# Changing a minibinder against a bacterial ribonuclease HI

The target is a bacterial ribonuclease HI family protein.

Target sequence: MKAFIDGASRGNPGPASTGVQLLDDSGAVLKEHGRTLGVQTNNVAEYEALLDALRLAKDLGATELLVHSDSLLLVKQVQGEYRVKNAGLALLKAKAAALIREFSVVKLVHVRRELNKDADRLANMALDGTPI

Starting binder: QSLLEILYSMYNEAQNKIQRAIDELEEAKEELEEGGGDPELEAEIKELDKEIEELDDEAQELEMLIQALAAQ

Predicted structure:
Amino acid sequence: MKAFIDGASRGNPGPASTGVQLLDDSGAVLKEHGRTLGVQTNNVAEYEALLDALRLAKDLGATELLVHSDSLLLVKQVQGEYRVKNAGLALLKAKAAALIREFSVVKLVHVRRELNKDADRLANMALDGTPI
Amino acid sequence: QSLLEILYSMYNEAQNKIQRAIDELEEAKEELEEGGGDPELEAEIKELDKEIEELDDEAQELEMLIQALAAQ
Repeated sequence: MKAFIDGASRGNPGPASTGVQLLDDSGAVLKEHGRTLGVQTNNVAEYEALLDALRLAKDLGATELLVHSDSLLLVKQVQGEYRVKNAGLALLKAKAAALIREFSVVKLVHVRRELNKDADRLANMALDGTPI
Repeated sequence: QSLLEILYSMYNEAQNKIQRAIDELEEAKEELEEGGGDPELEAEIKELDKEIEELDDEAQELEMLIQALAAQ
């Protein structure tokens, strides 16, 4: 199973959301999801999008997940390459780690924004109040 | 200008610097892949990666101060 995730924040901090698209291995869309977060930073929104993807993938019975994110900071922090000193982000990272342990394999890869447009669209639809 | 507004401005400036350094890092990685190995590009990538982490440390401290102040 593949995931594309995006966190949006209008103002950073500002009105924030998650966008998640889940695909099977053939590229067929399994799930599209968006959720509003209230006023948050973009980094919080990116972590929340990862949590949403892990929860949704688990509910669909995935044991292996490839997560695509356009946030280098998220990928580096979750992989342990960058330090997480912020207590709020550290809590979100710990929640992500707990969910990741329930899978056989989870991989995070950084992708360019141009390759993450569907997740961006879903995050913006949530902020705009557009049904998904 | 309130303390919260000053912290927001500092936080956003830090995030702008991070994004510029990420853009430079991605350009250097693309050039390295096309060129088949270059010690100067590898050194530049390491320095940019370190710079991004140091800027992110600063941004995380500012975010923490913003969150604490907004909760009062």

All structures and binding outcomes described here came from computation, and none was measured.

## Mutant 1: N12R

The binder's Asn12, in helix 1, only grazed the target's Gly11 and Asn12. With arginine there, predicted affinity increased, and N12R became the incumbent, the best design so far. Arg12 hydrogen-bonded to the Gly11 backbone and lay against the target's Asn12, while the binder's Gln67 gained a hydrogen bond to target Asn86. A firmer hold on these loops may explain the gain.

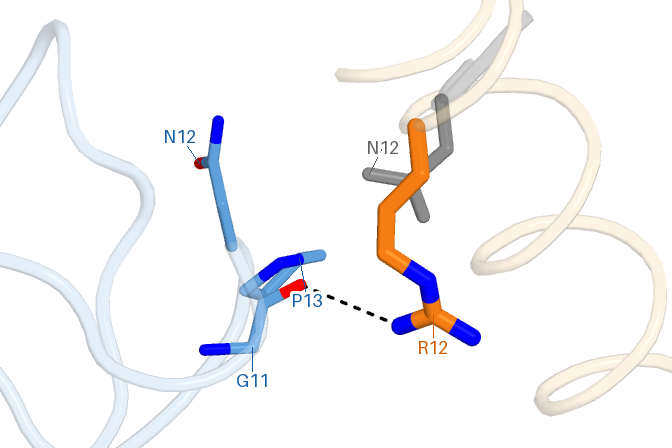
N12R beside target Gly11, Asn12 and Pro13, with the old side chain gray, the new one orange and target residues blue. Throughout, dashed lines are the polar contacts of just the one model drawn; the discussion ignores those that don't recur across predictions.

## Mutant 2: R12Y

Tyrosine replaced the arginine that held the target's Gly11 and Asn12. The calculation strongly disfavored this mutant, and Arg12 stayed. No reliable binding arrangement emerged, perhaps because a rigid ring fits poorly against this loop.

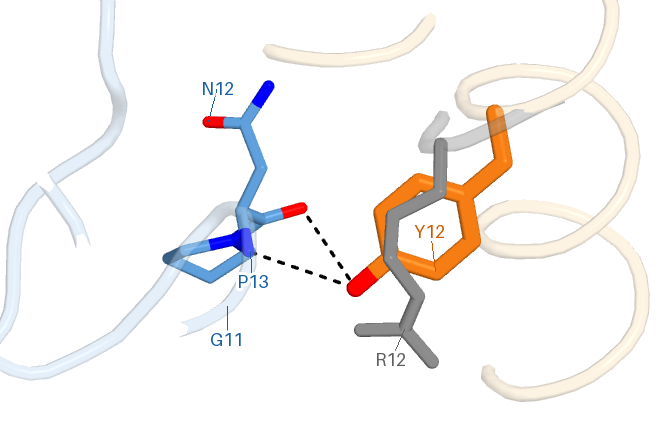
R12Y near target Gly11, Asn12 and Pro13.

## Mutant 3: L25R and E53L

Leu25, in helix 1, brushed target Leu72. Glu53, in helix 2, rested on target Tyr82 and bonded to both the backbone and the charged side chain of Arg83. Predicted affinity fell sharply, and both changes were dropped. Arg25 packed against Leu72 but brought positive charge near target Lys76, while Leu53 made only glancing contact. The binder's Asp49 also lost Lys76 and Tyr82. Either repulsion or the lost polar contacts could have been responsible.

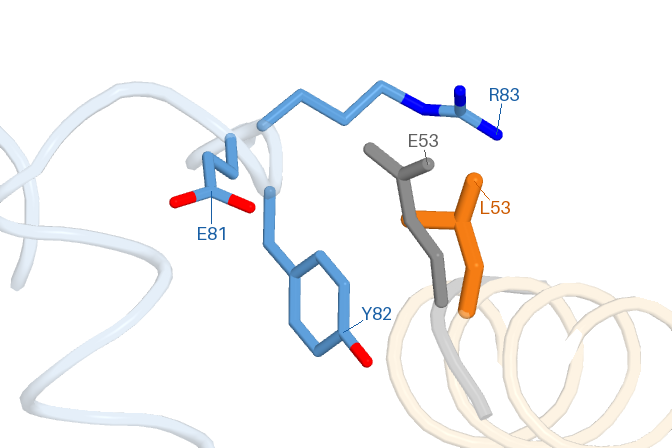
E53L near target Glu81, Tyr82 and Arg83.

## Mutant 4: E30L

Glu30, in helix 1, formed a salt bridge with target Arg112. The leucine mutant was expected to be a weaker binder and was set aside. Leu30 found no lasting partner, and the binder's Arg12 stopped packing on target Asn12. The loss of charge pairing was a likely cost.

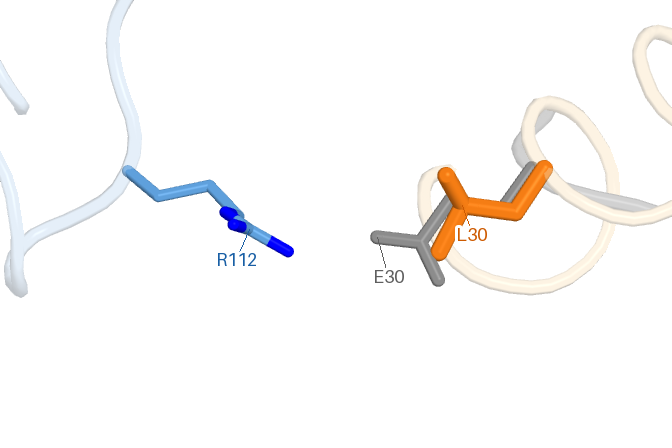
E30L near target Arg112.

## Mutant 5: Q15D and M64E

Gln15, in helix 1, lightly touched target Asn12, Asn43 and Leu73, and Met64, in helix 2, lay against target Asn86. The calculation favored the pair, which joined Arg12 in the incumbent. Asp15 hydrogen-bonded to target Asn12, and Glu64 to Asn86 and the Ala87 backbone. Carboxylates plausibly suit these loops, which offer amide hydrogen-bond donors, but this mutant could not separate the two contributions.

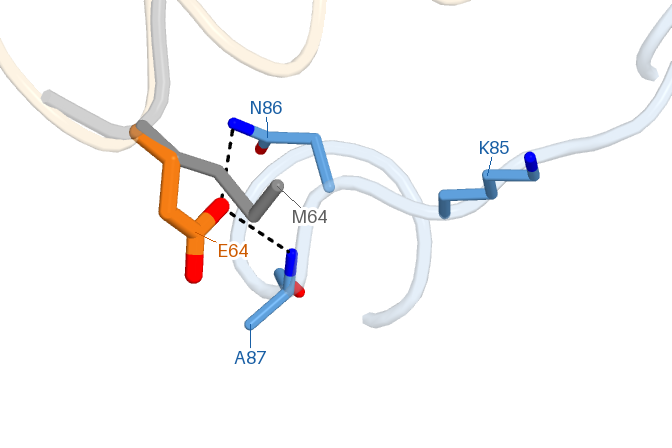
M64E near target Lys85, Asn86 and Ala87.

## Mutant 6: E53R and D57E

In helix 2, Glu53 engaged target Tyr82 and Arg83, while Asp57 formed salt bridges with Arg83 and Lys85. Predicted affinity barely moved, so the incumbent stood. Arg53 still packed on Tyr82, and Glu57 lay against Arg83 and Lys85, but their salt bridges vanished, as did that between binder Asp49 and target Lys76. A new bridge from binder Glu61 to Lys85 may have partly compensated.

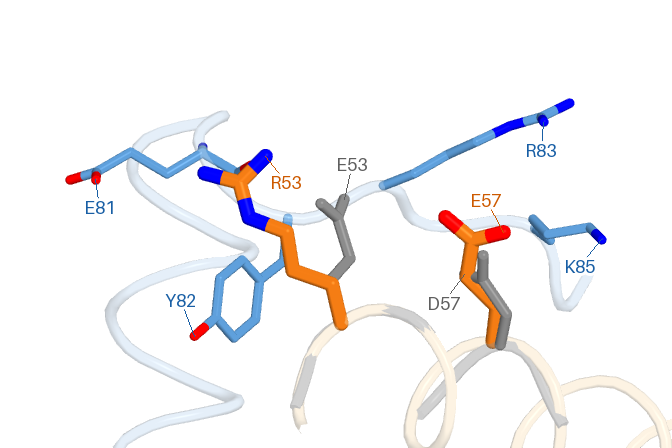
E53R and D57E near target Glu81, Tyr82, Arg83 and Lys85.

## Mutant 7: Q67H

Gln67, late in helix 2, hydrogen-bonded to target Asn86. The calculation had no clear preference between it and histidine, and glutamine remained. His67 made no persistent contact, suggesting that this bond contributed little.

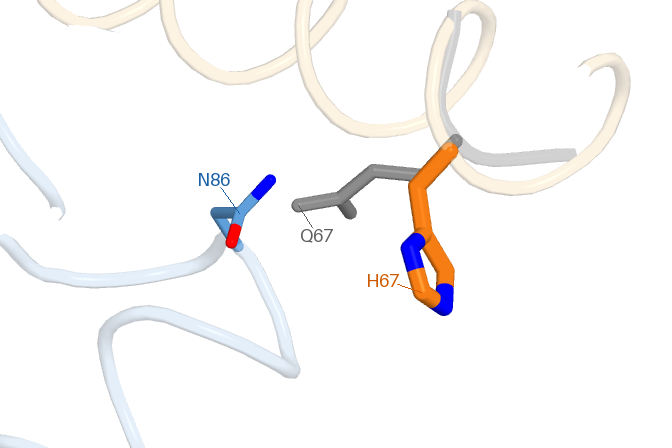
Q67H near target Asn86.

## Mutant 8: E64S

The binder's Glu64 hydrogen-bonded to target Asn86 and the Ala87 backbone. With serine, the design was expected to bind about equally well, and the change was not adopted. Ser64 kept only the Asn86 bond, so neither the charge nor the reach to Ala87 appeared necessary. This hinted that Asp15 mattered more in mutant 5.

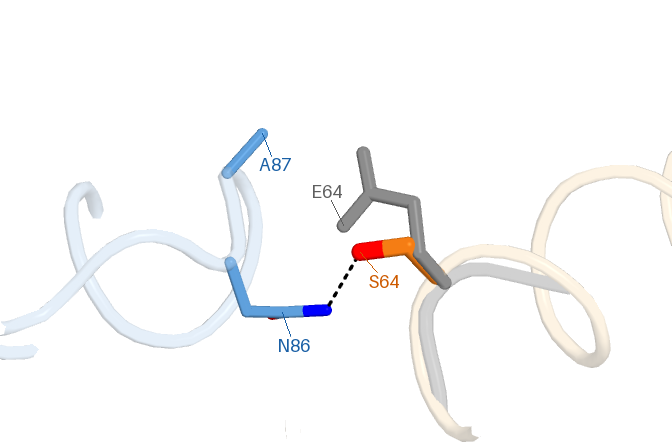
E64S near target Asn86 and Ala87.

## Mutant 9: Y11Q

Tyr11, in helix 1, packed against target Asn12, Pro13 and Thr41 and hydrogen-bonded to Asn43. Glutamine brought a large decrease in predicted affinity and was discarded. Gln11 merely skimmed Asn12 and Pro13, and some helix 2 contacts shifted. Glutamine can form hydrogen bonds, but it probably could not replace the ring's broad packing surface.

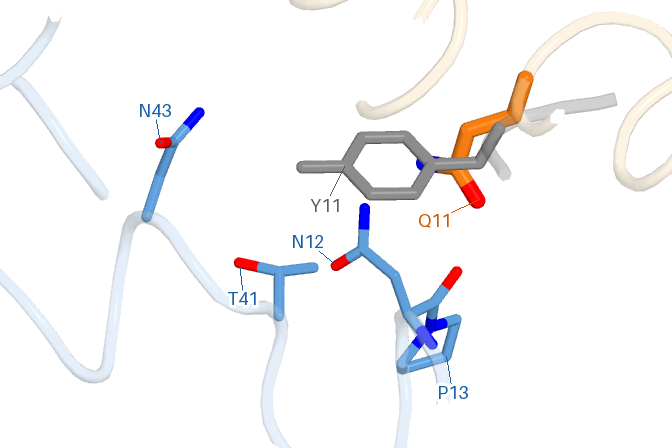
Y11Q near target Asn12, Pro13, Thr41 and Asn43.

## Mutant 10: R12N

This change restored the binder's original asparagine in place of Arg12, which at this stage packed on target Asn12. Predicted affinity was essentially unchanged, and Arg12 was retained. The asparagine hydrogen-bonded to the backbone of target Gly11 and Asn12. Arginine's earlier advantage thus seemed to depend on context, possibly fading once Asp15 held the same loop.

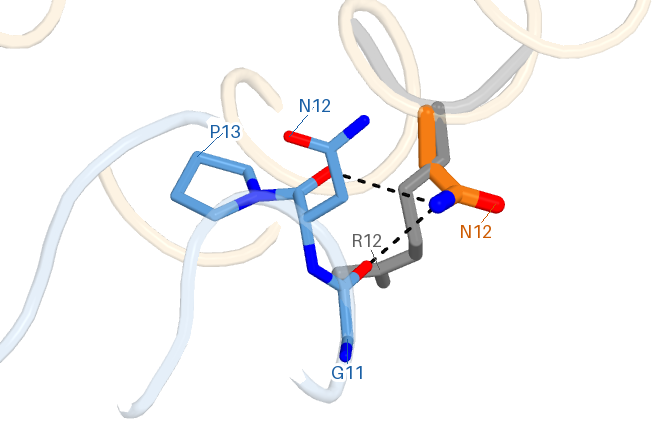
R12N near target Gly11, Asn12 and Pro13.

## Mutant 11: R12V

Valine was next to replace Arg12 and its contact with target Asn12. The calculation disfavored it, leaving the incumbent in place. Val12 had no stable contact, and neighboring Tyr11 slipped off target Pro13 and Thr41. Taken together, the variants suggested that this position suits a polar side chain able to bond to the loop backbone, without a bulky ring.

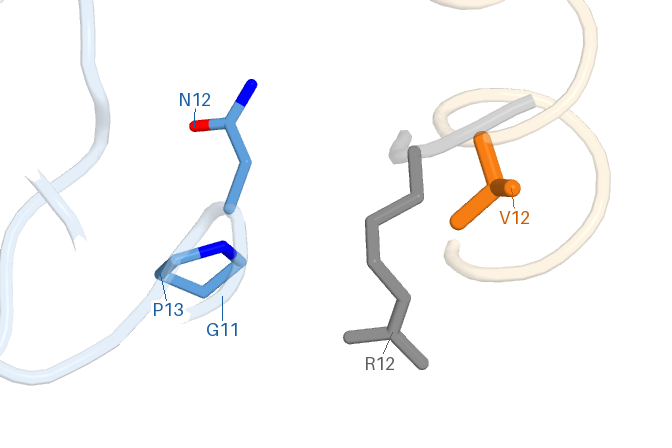
R12V near target Gly11, Asn12 and Pro13.

## Mutant 12: E63K

Glu63, in helix 2, packed on target Thr41 and hydrogen-bonded to it. The lysine mutant was expected to be a much weaker binder and went no further. It could not be placed confidently on the target, so any explanation is tentative, but positive charge may be unwelcome here.

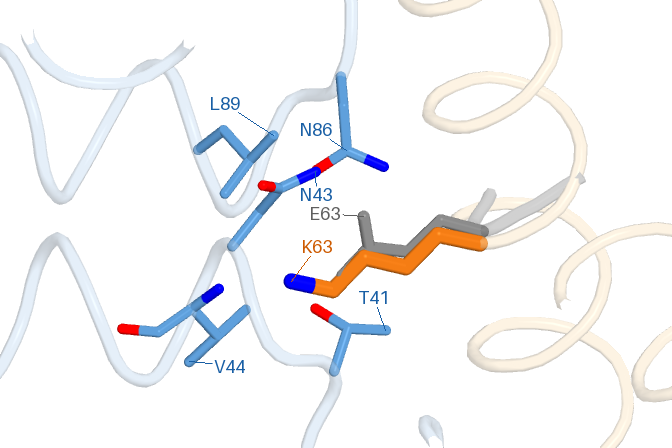
E63K, overlaid on the earlier design's pose, near target Thr41, Asn43, Val44, Asn86 and Leu89.

## Mutant 13: D56V

Asp56, in helix 2, lay against target Leu73 and hydrogen-bonded to Gln77. Predicted affinity dropped steeply with valine, and Asp56 stayed. The calculation gave no dependable complex. A branched, nonpolar side chain may fit badly beside Gln77, and valine also tends to destabilize helices.

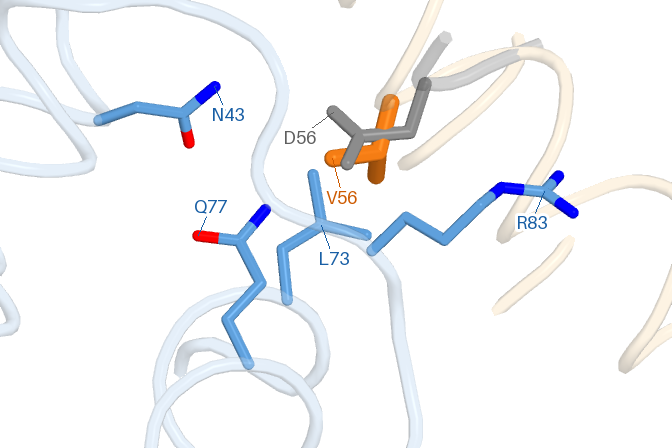
D56V, overlaid on the earlier design's pose, near target Asn43, Leu73, Gln77 and Arg83.

## Mutant 14: E26S

Glu26, in helix 1, rested against target His110. Serine left predicted affinity about where it was and was not carried forward. Ser26 made no consistent contact, and binder Asp57 stopped packing on target Lys85. The His110 contact therefore looked dispensable.

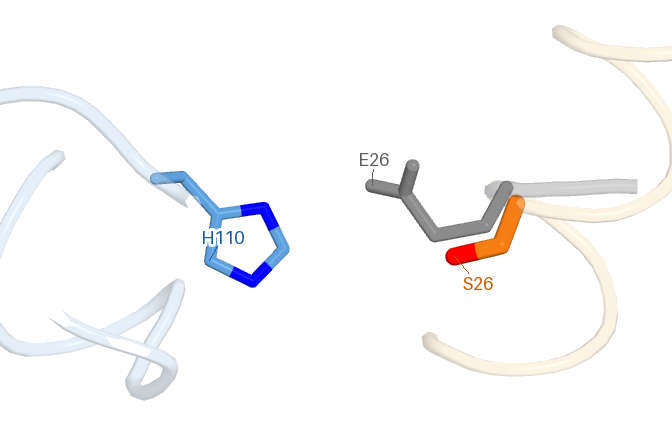
E26S near target His110.

## Mutant 15: E63M

Methionine replaced the binder's Glu63, which packed on and hydrogen-bonded to target Thr41. This mutant was expected to be a stronger binder and became the incumbent. Met63 itself only brushed Thr41 and Asn86. However, binder Gln60 gained packing on target Val84 and Lys85, and Glu61 paired with Lys85, while Tyr11 and Glu53 lost some packing. A neutral side chain may have let helix 2 settle better than either glutamate or lysine did, though the contacts do not fully explain the gain.

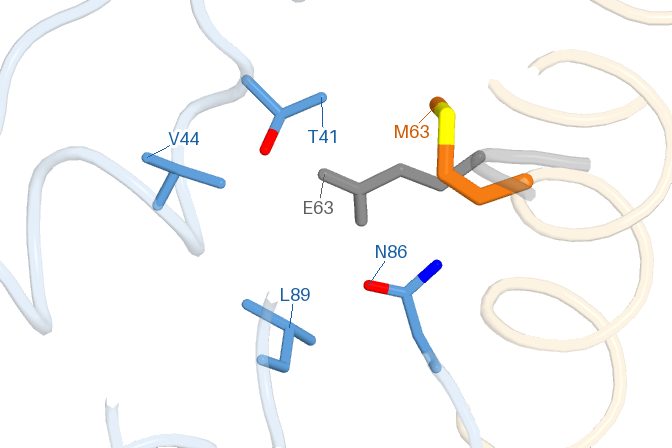
E63M near target Thr41, Val44, Asn86 and Leu89.

## Mutant 16: D56S

Serine replaced the binder's Asp56, the partner of target Leu73 and Gln77. The calculation rated the two designs about alike, and aspartate was kept. Ser56 still packed on Leu73 but lacked the Gln77 bond, while binder Glu53 and Glu61 gained packing on target Arg83 and Lys85, respectively. Valine's cost thus probably reflected its shape or nonpolar character more than the missing bond.

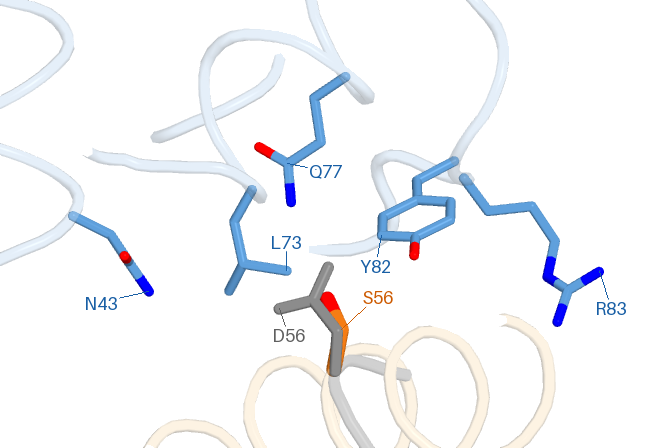
D56S near target Asn43, Leu73, Gln77, Tyr82 and Arg83.

## Mutant 17: Y11N and Q67D

The binder's Tyr11 packed on target Thr41, and its Gln67 hydrogen-bonded to target Asn86. Together the changes were heavily disfavored by the calculation, and neither was kept. Asn11 lost steady contact, whereas Asp67 preserved the Asn86 bond and Met63 settled against Thr41. Given mutants 7 and 9, losing the ring was the likelier cause, although Q67D was never tested alone.

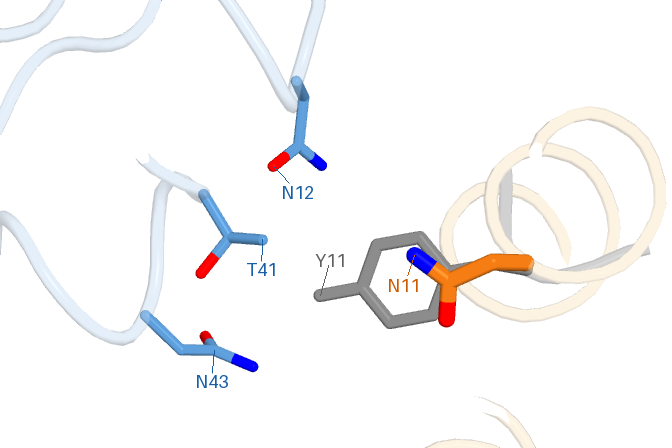
Y11N near target Asn12, Thr41 and Asn43.

## Mutant 18: D15N

Asp15, in helix 1, hydrogen-bonded to target Asn12. Swapping it for its neutral counterpart greatly decreased predicted affinity, so the incumbent held. Asn15 scarcely reached target Asn12, and the binder's Tyr11, Ile18 and Gln60 lost packing on target Thr41, Leu73 and Lys85, respectively. Because the two side chains are similar in size, the carboxylate itself probably helped seat the binder.

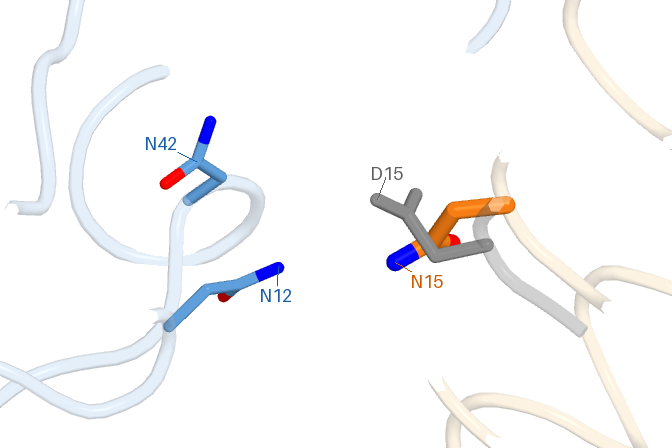
D15N near target Asn12 and Asn42.

## The best design overall

Mutant 15 was the best design, carrying N12R, Q15D, E63M and M64E. It was expected to be a much stronger binder than the starting design, and its interface was modelled with confidence.

Final binder: QSLLEILYSMYREADNKIQRAIDELEEAKEELEEGGGDPELEAEIKELDKEIEELDDEAQELMELIQALAAQ

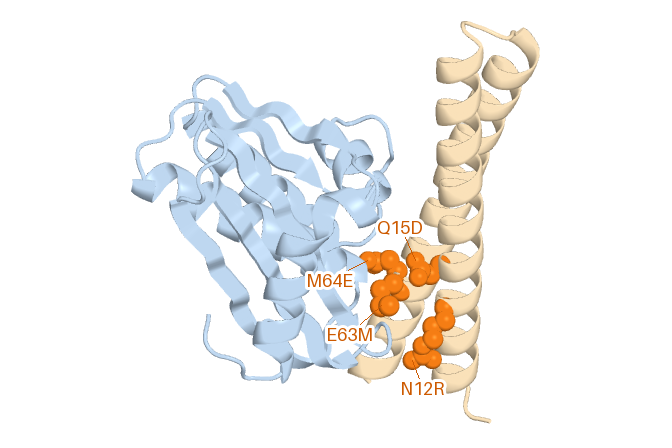
The final complex, with the target pale blue, the binder pale orange and side chains that differ from the start as orange spheres.

## What this target wants from a binder

On helix 1, the predictions favor tyrosine at position 11, against target Thr41, and aspartate at 15, bonded to target Asn12. Replacing either with a neutral amide was very costly. Position 12 suits arginine or asparagine, while tyrosine and valine are best avoided. Glutamate is preferred over leucine at 30, although Glu26 was the partner of target Arg112 in the final model.

On helix 2, the predictions favor methionine over glutamate at 63 and strongly disfavor lysine. Position 56 accepts a small polar residue, aspartate or serine, but not valine. Position 64 tolerates glutamate or serine, both bonding to target Asn86, and positions 26 and 67 also appear forgiving. The binder's Asp49, Glu53, Asp57 and Glu61 complement the target's Lys76, Arg83 and Lys85. Some rearrangement of these charges was tolerated, but combining arginine at 25 with leucine at 53 should be avoided.

The other modelled contacts were never tested by a change. The binder's Tyr8, Ile18, Ile22 and Ile52 packed on target Pro13, Leu73, Leu72 and Tyr82, respectively. Its Gln19 bonded to target Arg113, and its Gln60 to the backbone of the target loop from Arg83 to Asn86.